Fitting a minibinder to a helical surface of an aphid DDE Tnp4 domain-containing protein

A surface that mixes oily side chains with charges and exposed backbone poses a double problem: a binder must cover the nonpolar parts while leaving the polar groups with partners or with water. The site considered here, on a DDE Tnp4 domain-containing protein from Aphidinae, is such a surface. All structures are computed, and each verdict rests on a predicted assessment of the interface, not on a measured affinity.

The target sequence, possibly one domain of the protein, is: MPPPTEEMWKNVAAKYKKMWHFPNCIGAIDGKHINIQCPINAGSTYYNYKGSHSVVLLALVDADYKFIAIDVGSYGRNSDGGIFSQSVIGQKLNNKTLNVPEPAPLTENGDPQPYVIVGDEAFPLKSYLLRPYSRNYLGDNEPNKIFNYRLSRARRVVENAFGILAARWRCFRGHLEVQPEFVDKIVLASCCLHNMLCADNVFEPDNESLQLPEAALLNLDLLRRNSTREAFQVREKFRDYFNSDAGSVVWQVERVRKGRIHS

The starting design, a 76-residue minibinder, is: MDLEKLLEFLEDEEDEDFDFEEEAKVFKKKKGTEEFKELAELMMEILDEFEKNGKTDKSIRDLLGWAKLFVLVGKE

Structure prediction before any mutation:
Amino acid sequence: MPPPTEEMWKNVAAKYKKMWHFPNCIGAIDGKHINIQCPINAGSTYYNYKGSHSVVLLALVDADYKFIAIDVGSYGRNSDGGIFSQSVIGQKLNNKTLNVPEPAPLTENGDPQPYVIVGDEAFPLKSYLLRPYSRNYLGDNEPNKIFNYRLSRARRVVENAFGILAARWRCFRGHLEVQPEFVDKIVLASCCLHNMLCADNVFEPDNESLQLPEAALLNLDLLRRNSTREAFQVREKFRDYFNSDAGSVVWQVERVRKGRIHS
Amino acid sequence: MDLEKLLEFLEDEEDEDFDFEEEAKVFKKKKGTEEFKELAELMMEILDEFEKNGKTDKSIRDLLGWAKLFVLVGKE
Repeated sequence: MPPPTEEMWKNVAAKYKKMWHFPNCIGAIDGKHINIQCPINAGSTYYNYKGSHSVVLLALVDADYKFIAIDVGSYGRNSDGGIFSQSVIGQKLNNKTLNVPEPAPLTENGDPQPYVIVGDEAFPLKSYLLRPYSRNYLGDNEPNKIFNYRLSRARRVVENAFGILAARWRCFRGHLEVQPEFVDKIVLASCCLHNMLCADNVFEPDNESLQLPEAALLNLDLLRRNSTREAFQVREKFRDYFNSDAGSVVWQVERVRKGRIHS
Repeated sequence: MDLEKLLEFLEDEEDEDFDFEEEAKVFKKKKGTEEFKELAELMMEILDEFEKNGKTDKSIRDLLGWAKLFVLVGKE
């Protein structure tokens, strides 16, 4: 996979805004356990929290379901909590060595906001990584529910990319009887072929996201970590944007109230 | 293995619903790019490891078939 450029990130963000109505988004991130057969002489090293043996595929995905970056390797018996921070993706985002563009306004007259990736509760809240508001902050807080809906909609991109990957390759629908080093190469090759075989243009989604067949892959466990004030403030700025006239979509209020009010 | 035999091998998979001939056109269009060269090196490494181990799990049979197709297109 080629090294990212500032121009590439701007093109990714433009597509996320156009197709998924999420500005300043440079990718959706997720991690999946790839099932493996217990390696000889490994003991419990690869044993995961669901009682199987696995390695983790961490992936950053663009608006066209293509893999921007992957990290394969976090093994074993440990919790999933350190996977992002120890990953090459996570380290390079944290030390700003990926050529991510400088902050840009969400609206023409707004203050600049960072470019962000979007993830679920398996990931930490950072100034560059948005995760949902926890249940403690939802209650009857419709603005937070709208943010969570808009985030989940953009994040479906990576879930769909894993669905396409798992539908294409048998190795993601069962388990592998190979050494972990060979698993890494198989996974990398499958992601590179996925990118080469995917179309460059996708149709704009309607208000009901397309759902691909559910992947057989096991999700990462939930992450519990403290966050900085800056990280909270960035999420609140995106929340406020999605609740404003400039950032809202006509179906979001109906969707979060769990009722089809009328069709 | 030649392309015709490889396609026949891959077409025996009931769970696969895609056009290998159309996919080979995608590879041919990308031939000569840096992306193609890097992937070709990775595919050759995978095929070499397969020969050394002498084992094939059904779970990677489709990927190995694609690796062979990719290398064959690259040689043309």

The binder's second helix lies against target L193, M196 and L197. Its third runs along the target from F182 to M196, and its fourth meets W169, R170, C171 and I186. Each trial edits the template, meaning the best design so far, and is compared with it. Edited residues always belong to the binder.

Trial 1, L42->I, leaves predicted binding about the same. The leucine, in helix 3, rests on target K185, L188 and A189, whereas isoleucine, which branches closer to the backbone, reaches only L188. The other two contacts appear dispensable, and the template stays as it is.

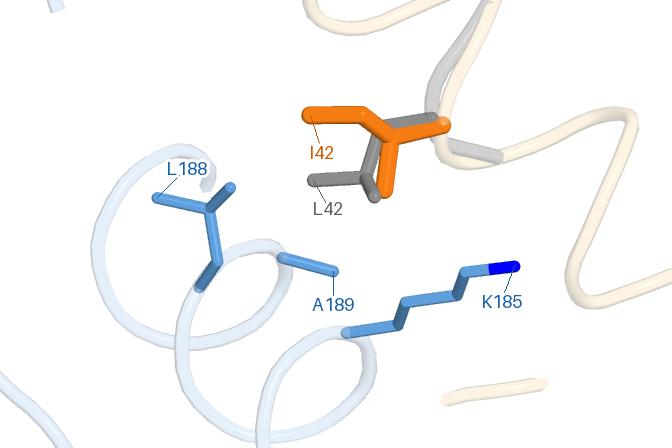
L42->I beside target K185, L188 and A189, with the old side chain gray, the new one orange and the target's residues blue. Dashes in these pictures mark polar contacts in a single prediction; some don't hold up in repeat predictions, and the text doesn't count them.

In trial 2, E13->N + F27->W + F36->K, the modelled interaction gets weaker. Tryptophan at 27 keeps target M196 and L197 but gives up L193, and binder E23, V26 and E35 lose their contacts too. The larger ring may push helix 2 out of place. However, K36 also brings a charge against target M196, so the cause is uncertain. Loop position 13 has no lasting contact in either form.

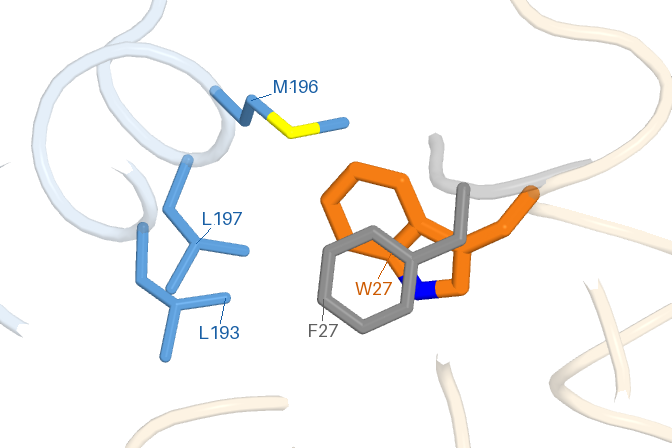
F27->W with target L193, M196 and L197.

Trial 3 tries S59->V + D62->Q + F70->A in helix 4, with predicted binding essentially unchanged. Valine still touches target C171, but the backbone hydrogen bond between them is gone. Glutamine bonds to the backbone of target R168 and R170, where aspartate reached only R170. Alanine loses the phenylalanine's contact with target M196. Gains and losses may cancel, and none of the edits is kept.

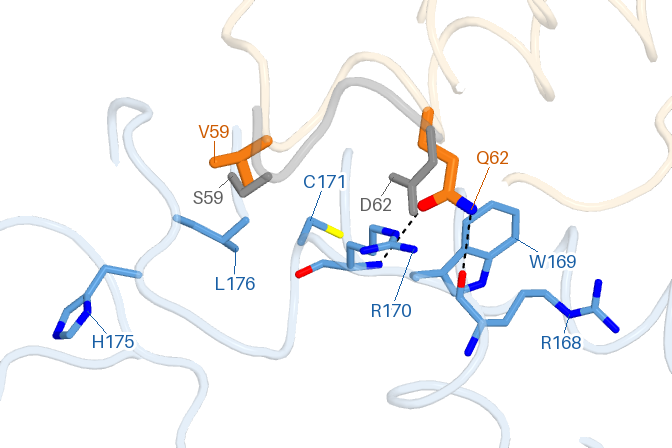
S59->V and D62->Q near target R168, W169, R170 and C171.

F27->Y + D57->K + L63->I, in trial 4, is predicted to destabilize the complex. Tyrosine no longer reaches target L197. Lysine removes a like-charge pairing with target E177, but forms no salt bridge and loses the hydrogen bond to that residue's backbone. Isoleucine keeps target I186 while trading W169 for C171, and binder S59 loses its backbone bond. Poorer nonpolar packing plausibly outweighs any relief of repulsion.

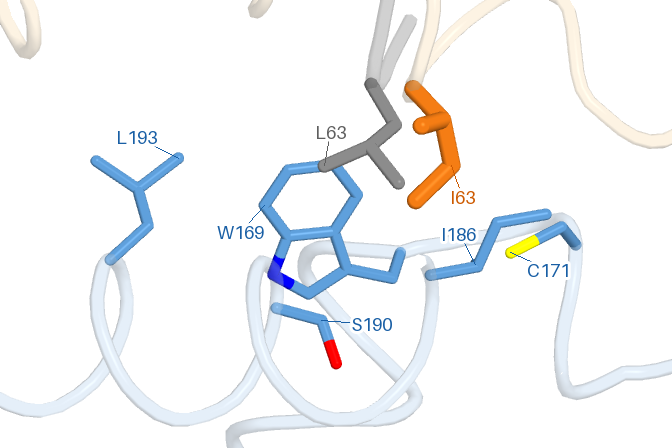
L63->I among target W169, C171 and I186.

Trial 5, L42->M + M43->V + K58->W, reduces predicted binding. M42 shifts from target K185 toward C192, and the salt bridge from binder E45 to target K185 disappears, as does the S59 backbone bond. The short valine cannot replace the contacts of M43 with target A189 and L193, which may leave a gap. W58 finds no steady partner.

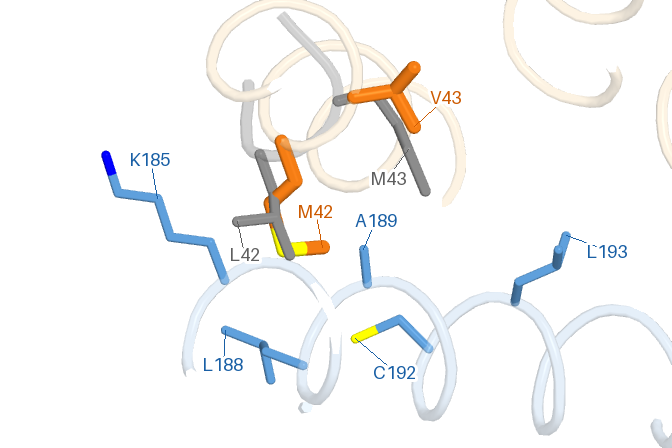
L42->M and M43->V facing target K185, L188, A189, C192 and L193.

With F27->Y + L42->I + F70->Y in trial 6, the modelled interaction gets far weaker, and no reliable pose emerges. Since L42->I alone changed little, suspicion falls on the tyrosines or on the combination. Both add a hydroxyl to a ring that lay against target M196, and burying a hydroxyl without a partner is costly.

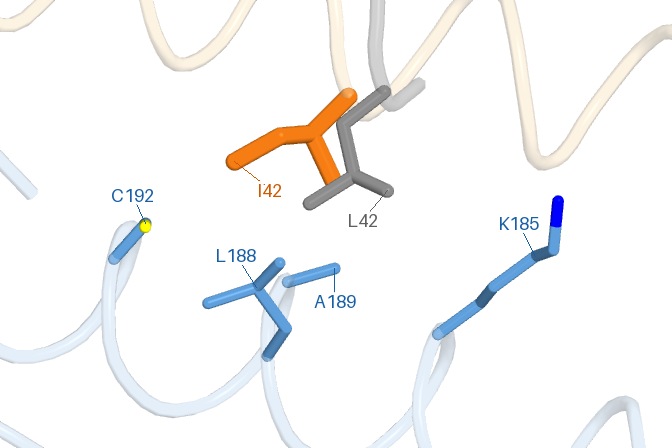
L42->I with target K185, L188, A189 and C192.

Trial 7, L39->S + L63->E, is predicted to destabilize the complex, and the binder's placement becomes uncertain. L39 had covered target C192, L193 and M196, and L63 had covered W169 and I186. A small polar group and a carboxylate are probably poor substitutes on these nonpolar patches, though their effects cannot be separated.

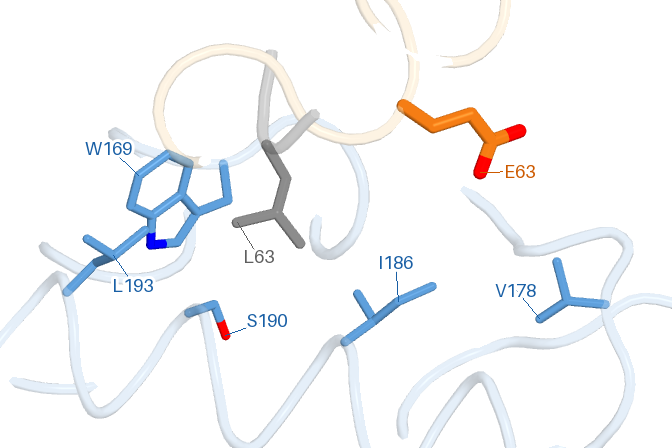
L63->E, laid onto the earlier design's pose, near target W169, I186 and L193.

Trial 8 makes D62->Q alone, and predicted binding is improved. Glutamine keeps the contact with target W169 and hydrogen bonds to the backbone of both R168 and R170. It is longer than aspartate, and its amide can donate hydrogen bonds, which probably suits this exposed backbone. Binder E13 also gains a backbone bond to target R170, although S59 loses its bond to C171, and V26 and K30 ease off M196. This design becomes the template. In hindsight, the accompanying edits in trial 3 seem to have masked the benefit.

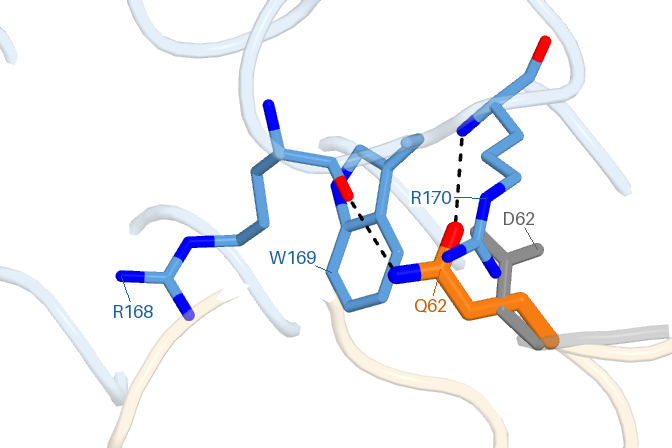
D62->Q alongside target R168, W169 and R170.

In trial 9, L39->I + M43->I + S59->L, the modelled interaction gets weaker. I43 keeps the methionine's partners, but I39 loses target L193, as does binder F27. Leucine at 59 exchanges the serine's bond to the target E177 backbone for a backbone bond to C171 and contact with G174. Thinner coverage of L193 is one possible reason for the decline.

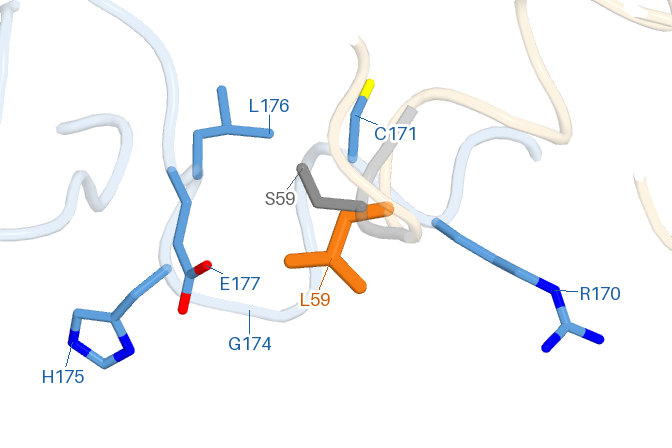
S59->L near target C171, G174 and E177.

Predicted binding hardly moves in trial 10, F50->L + D57->E + F70->L. L50 keeps target F182 but loses V178, which the longer E57 now touches. L70 only grazes target L193 and M196. As in trial 3, the ring at 70 seems nonessential. The template is retained.

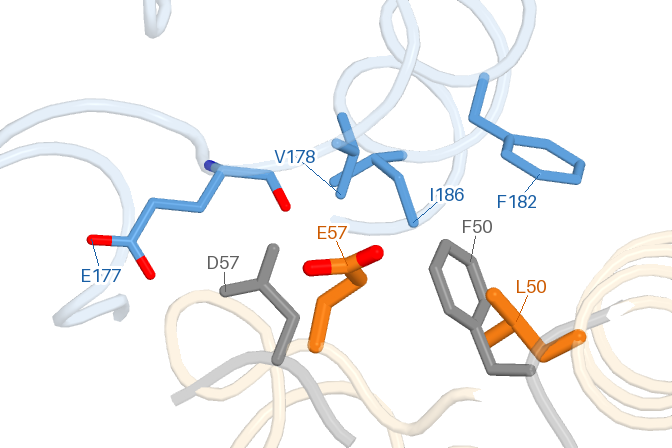
D57->E and F50->L around target E177, V178 and F182.

Trial 11, M43->F, also leaves predicted binding much as it was. The ring meets the same target residues, A189 and L193, and a few contacts appear elsewhere. There seems to be room for a large nonpolar group but no reward for the ring, so methionine stays.

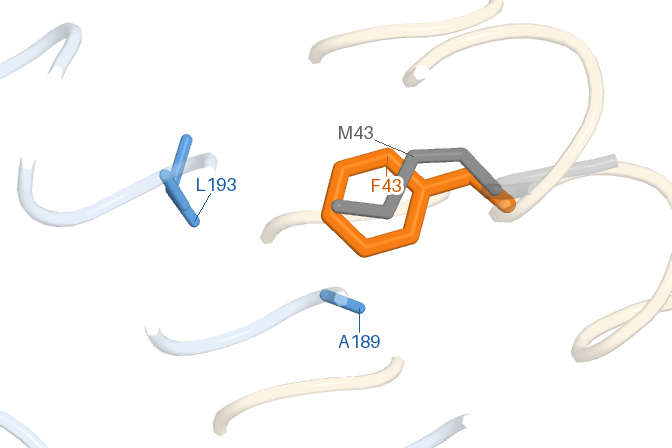
M43->F against target A189 and L193.

Trial 12, D15->N + E35->R + I60->A, is predicted to destabilize the complex severely, leaving no trustworthy pose. Asparagine removes the charge that paired with target R170, arginine reverses a charge beside target M196, and alanine strips most of the side chain that lay on target V178 and I186. Any of these could contribute.

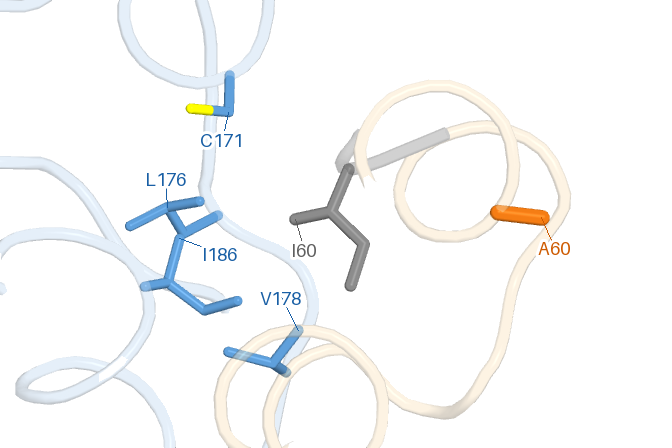
I60->A, laid onto the earlier design's pose, with target C171, V178 and I186.

L39->F + L63->Q, in trial 13, greatly reduces predicted binding, and again the binder cannot be placed with confidence. Phenylalanine may crowd the space over target C192, L193 and M196, while glutamine brings a polar amide to the leucine's place against target W169, I186 and S190. The same two positions changed together in trial 7, so their roles remain entangled.

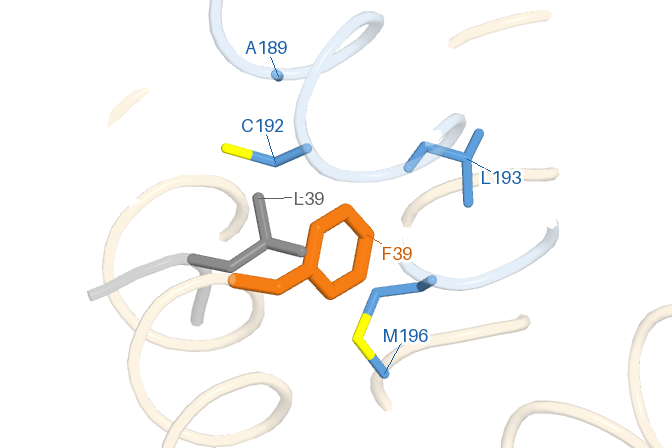
L39->F facing target A189, C192, L193 and M196.

In trial 14, E35->L makes the modelled interaction far weaker. Both side chains touch target M196 from helix 3, so the contacts do not explain the loss. Making a residue nonpolar beside a nonpolar partner is no guarantee of a gain.

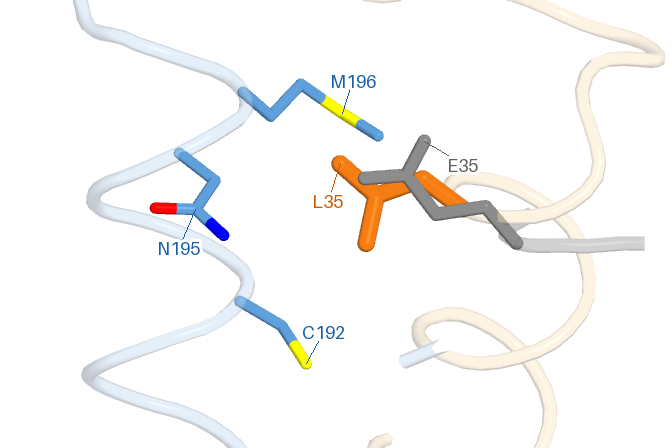
E35->L beside target C192, N195 and M196.

Trial 15, F18->M + K30->F + K58->P, is predicted to stabilize the complex. K30 in helix 2 scarcely reached target M196, whereas phenylalanine settles on M196 and A199. Binder K29 gains a salt bridge with target D200, while F36 and W66 lose contacts with M196 and L197 respectively. Neither M18 nor P58 holds a steady contact. The new ring is the most visible explanation, but proline could also help by stiffening the start of helix 4. All three edits enter the template.

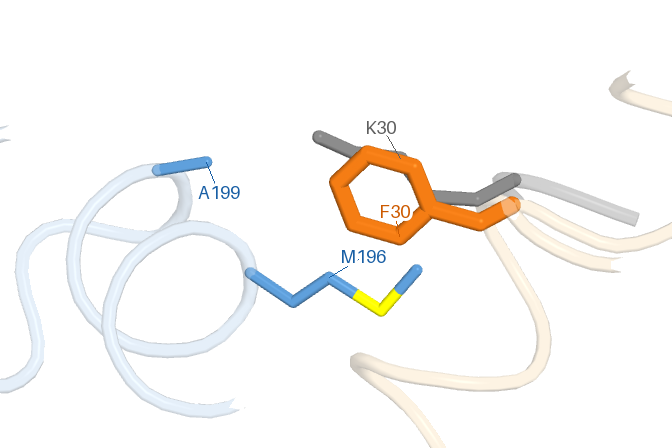
K30->F with target M196 and A199.

With E49->Y + W66->Q in trial 16, the modelled interaction gets stronger. E49 touched only target F182. Tyrosine spreads from helix 3 over V178, Q179 and F182 and hydrogen bonds to the Q179 backbone, so both its ring and its polar character seem to suit this edge. Q66 keeps the tryptophan's contact with target W169 using a smaller side chain. Neither edit is tested alone, and both are carried forward.

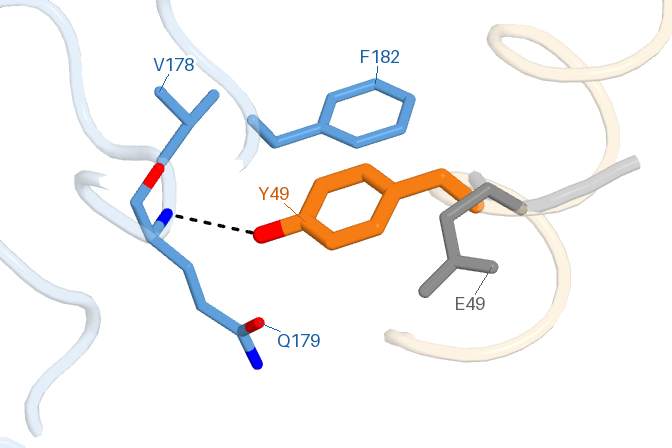
E49->Y next to target V178, Q179 and F182.

Trial 17, F30->Y, leaves predicted binding practically unchanged. Either ring lies on target M196, and the hydroxyl adds no new contact. The template keeps phenylalanine.

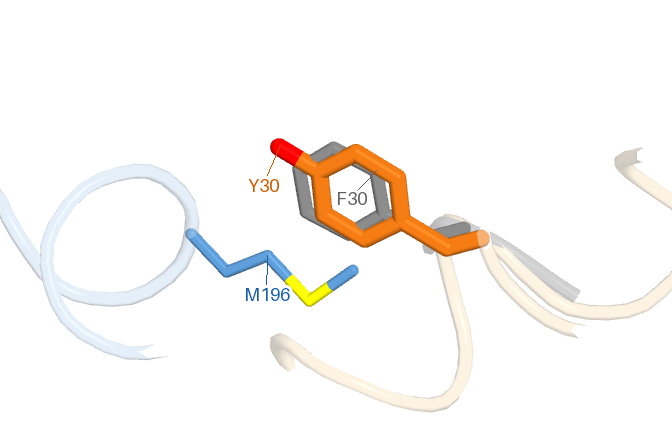
F30->Y at target M196.

In trial 18, K25->R + S59->D + L63->F, predicted binding stays about level. Position 25 remains away from the target. Aspartate loses the backbone bond to target C171 and touches R170 instead. F63 keeps target W169, I186 and S190 and adds A189, suggesting that a larger nonpolar side chain fits here. These edits are not adopted.

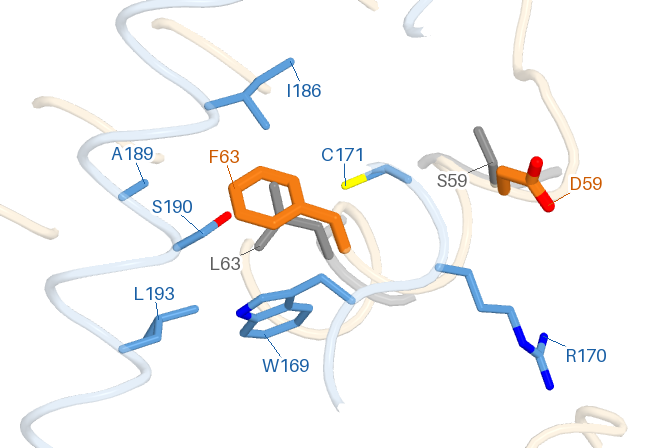
L63->F and S59->D among target W169, R170, C171, I186, A189 and S190.

The best design is the template from trial 16, carrying F18->M + K30->F + E49->Y + K58->P + D62->Q + W66->Q. Its interface is modelled with confidence, and its predicted binding is greatly improved over the start.

Its sequence is: MDLEKLLEFLEDEEDEDMDFEEEAKVFKKFKGTEEFKELAELMMEILDYFEKNGKTDPSIRQLLGQAKLFVLVGKE

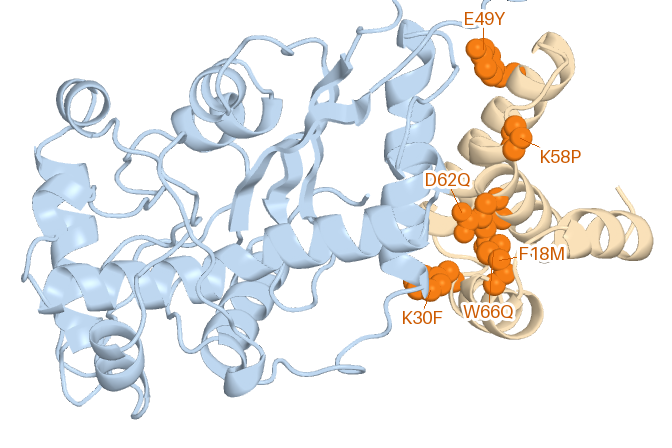
The final complex, with the target pale blue, the binder pale orange and side chains that differ from the start as orange spheres.

For this target, the predictions favor a nonpolar core bordered by hydrogen bonds to the backbone. Binder F27, L39, M43 and an aromatic ring at 30 cover the target surface from A189 to L197, while I46, F50, I60 and L63 gather around I186. Positions 43 and 63 appear to accept phenylalanine. At the borders, glutamine at 62, which meets the backbone of target R168 and R170, is the best-supported gain, and tyrosine at 49 likely suits V178, Q179 and F182. Positions 42, 66 and 70 allow some latitude.

The predictions disfavor leucine in place of binder E35. More tentatively, since the evidence comes from combined edits, they argue against tyrosine or tryptophan at 27, replacing L39, valine or isoleucine at 43, alanine at 60, and isoleucine or polar side chains at 63.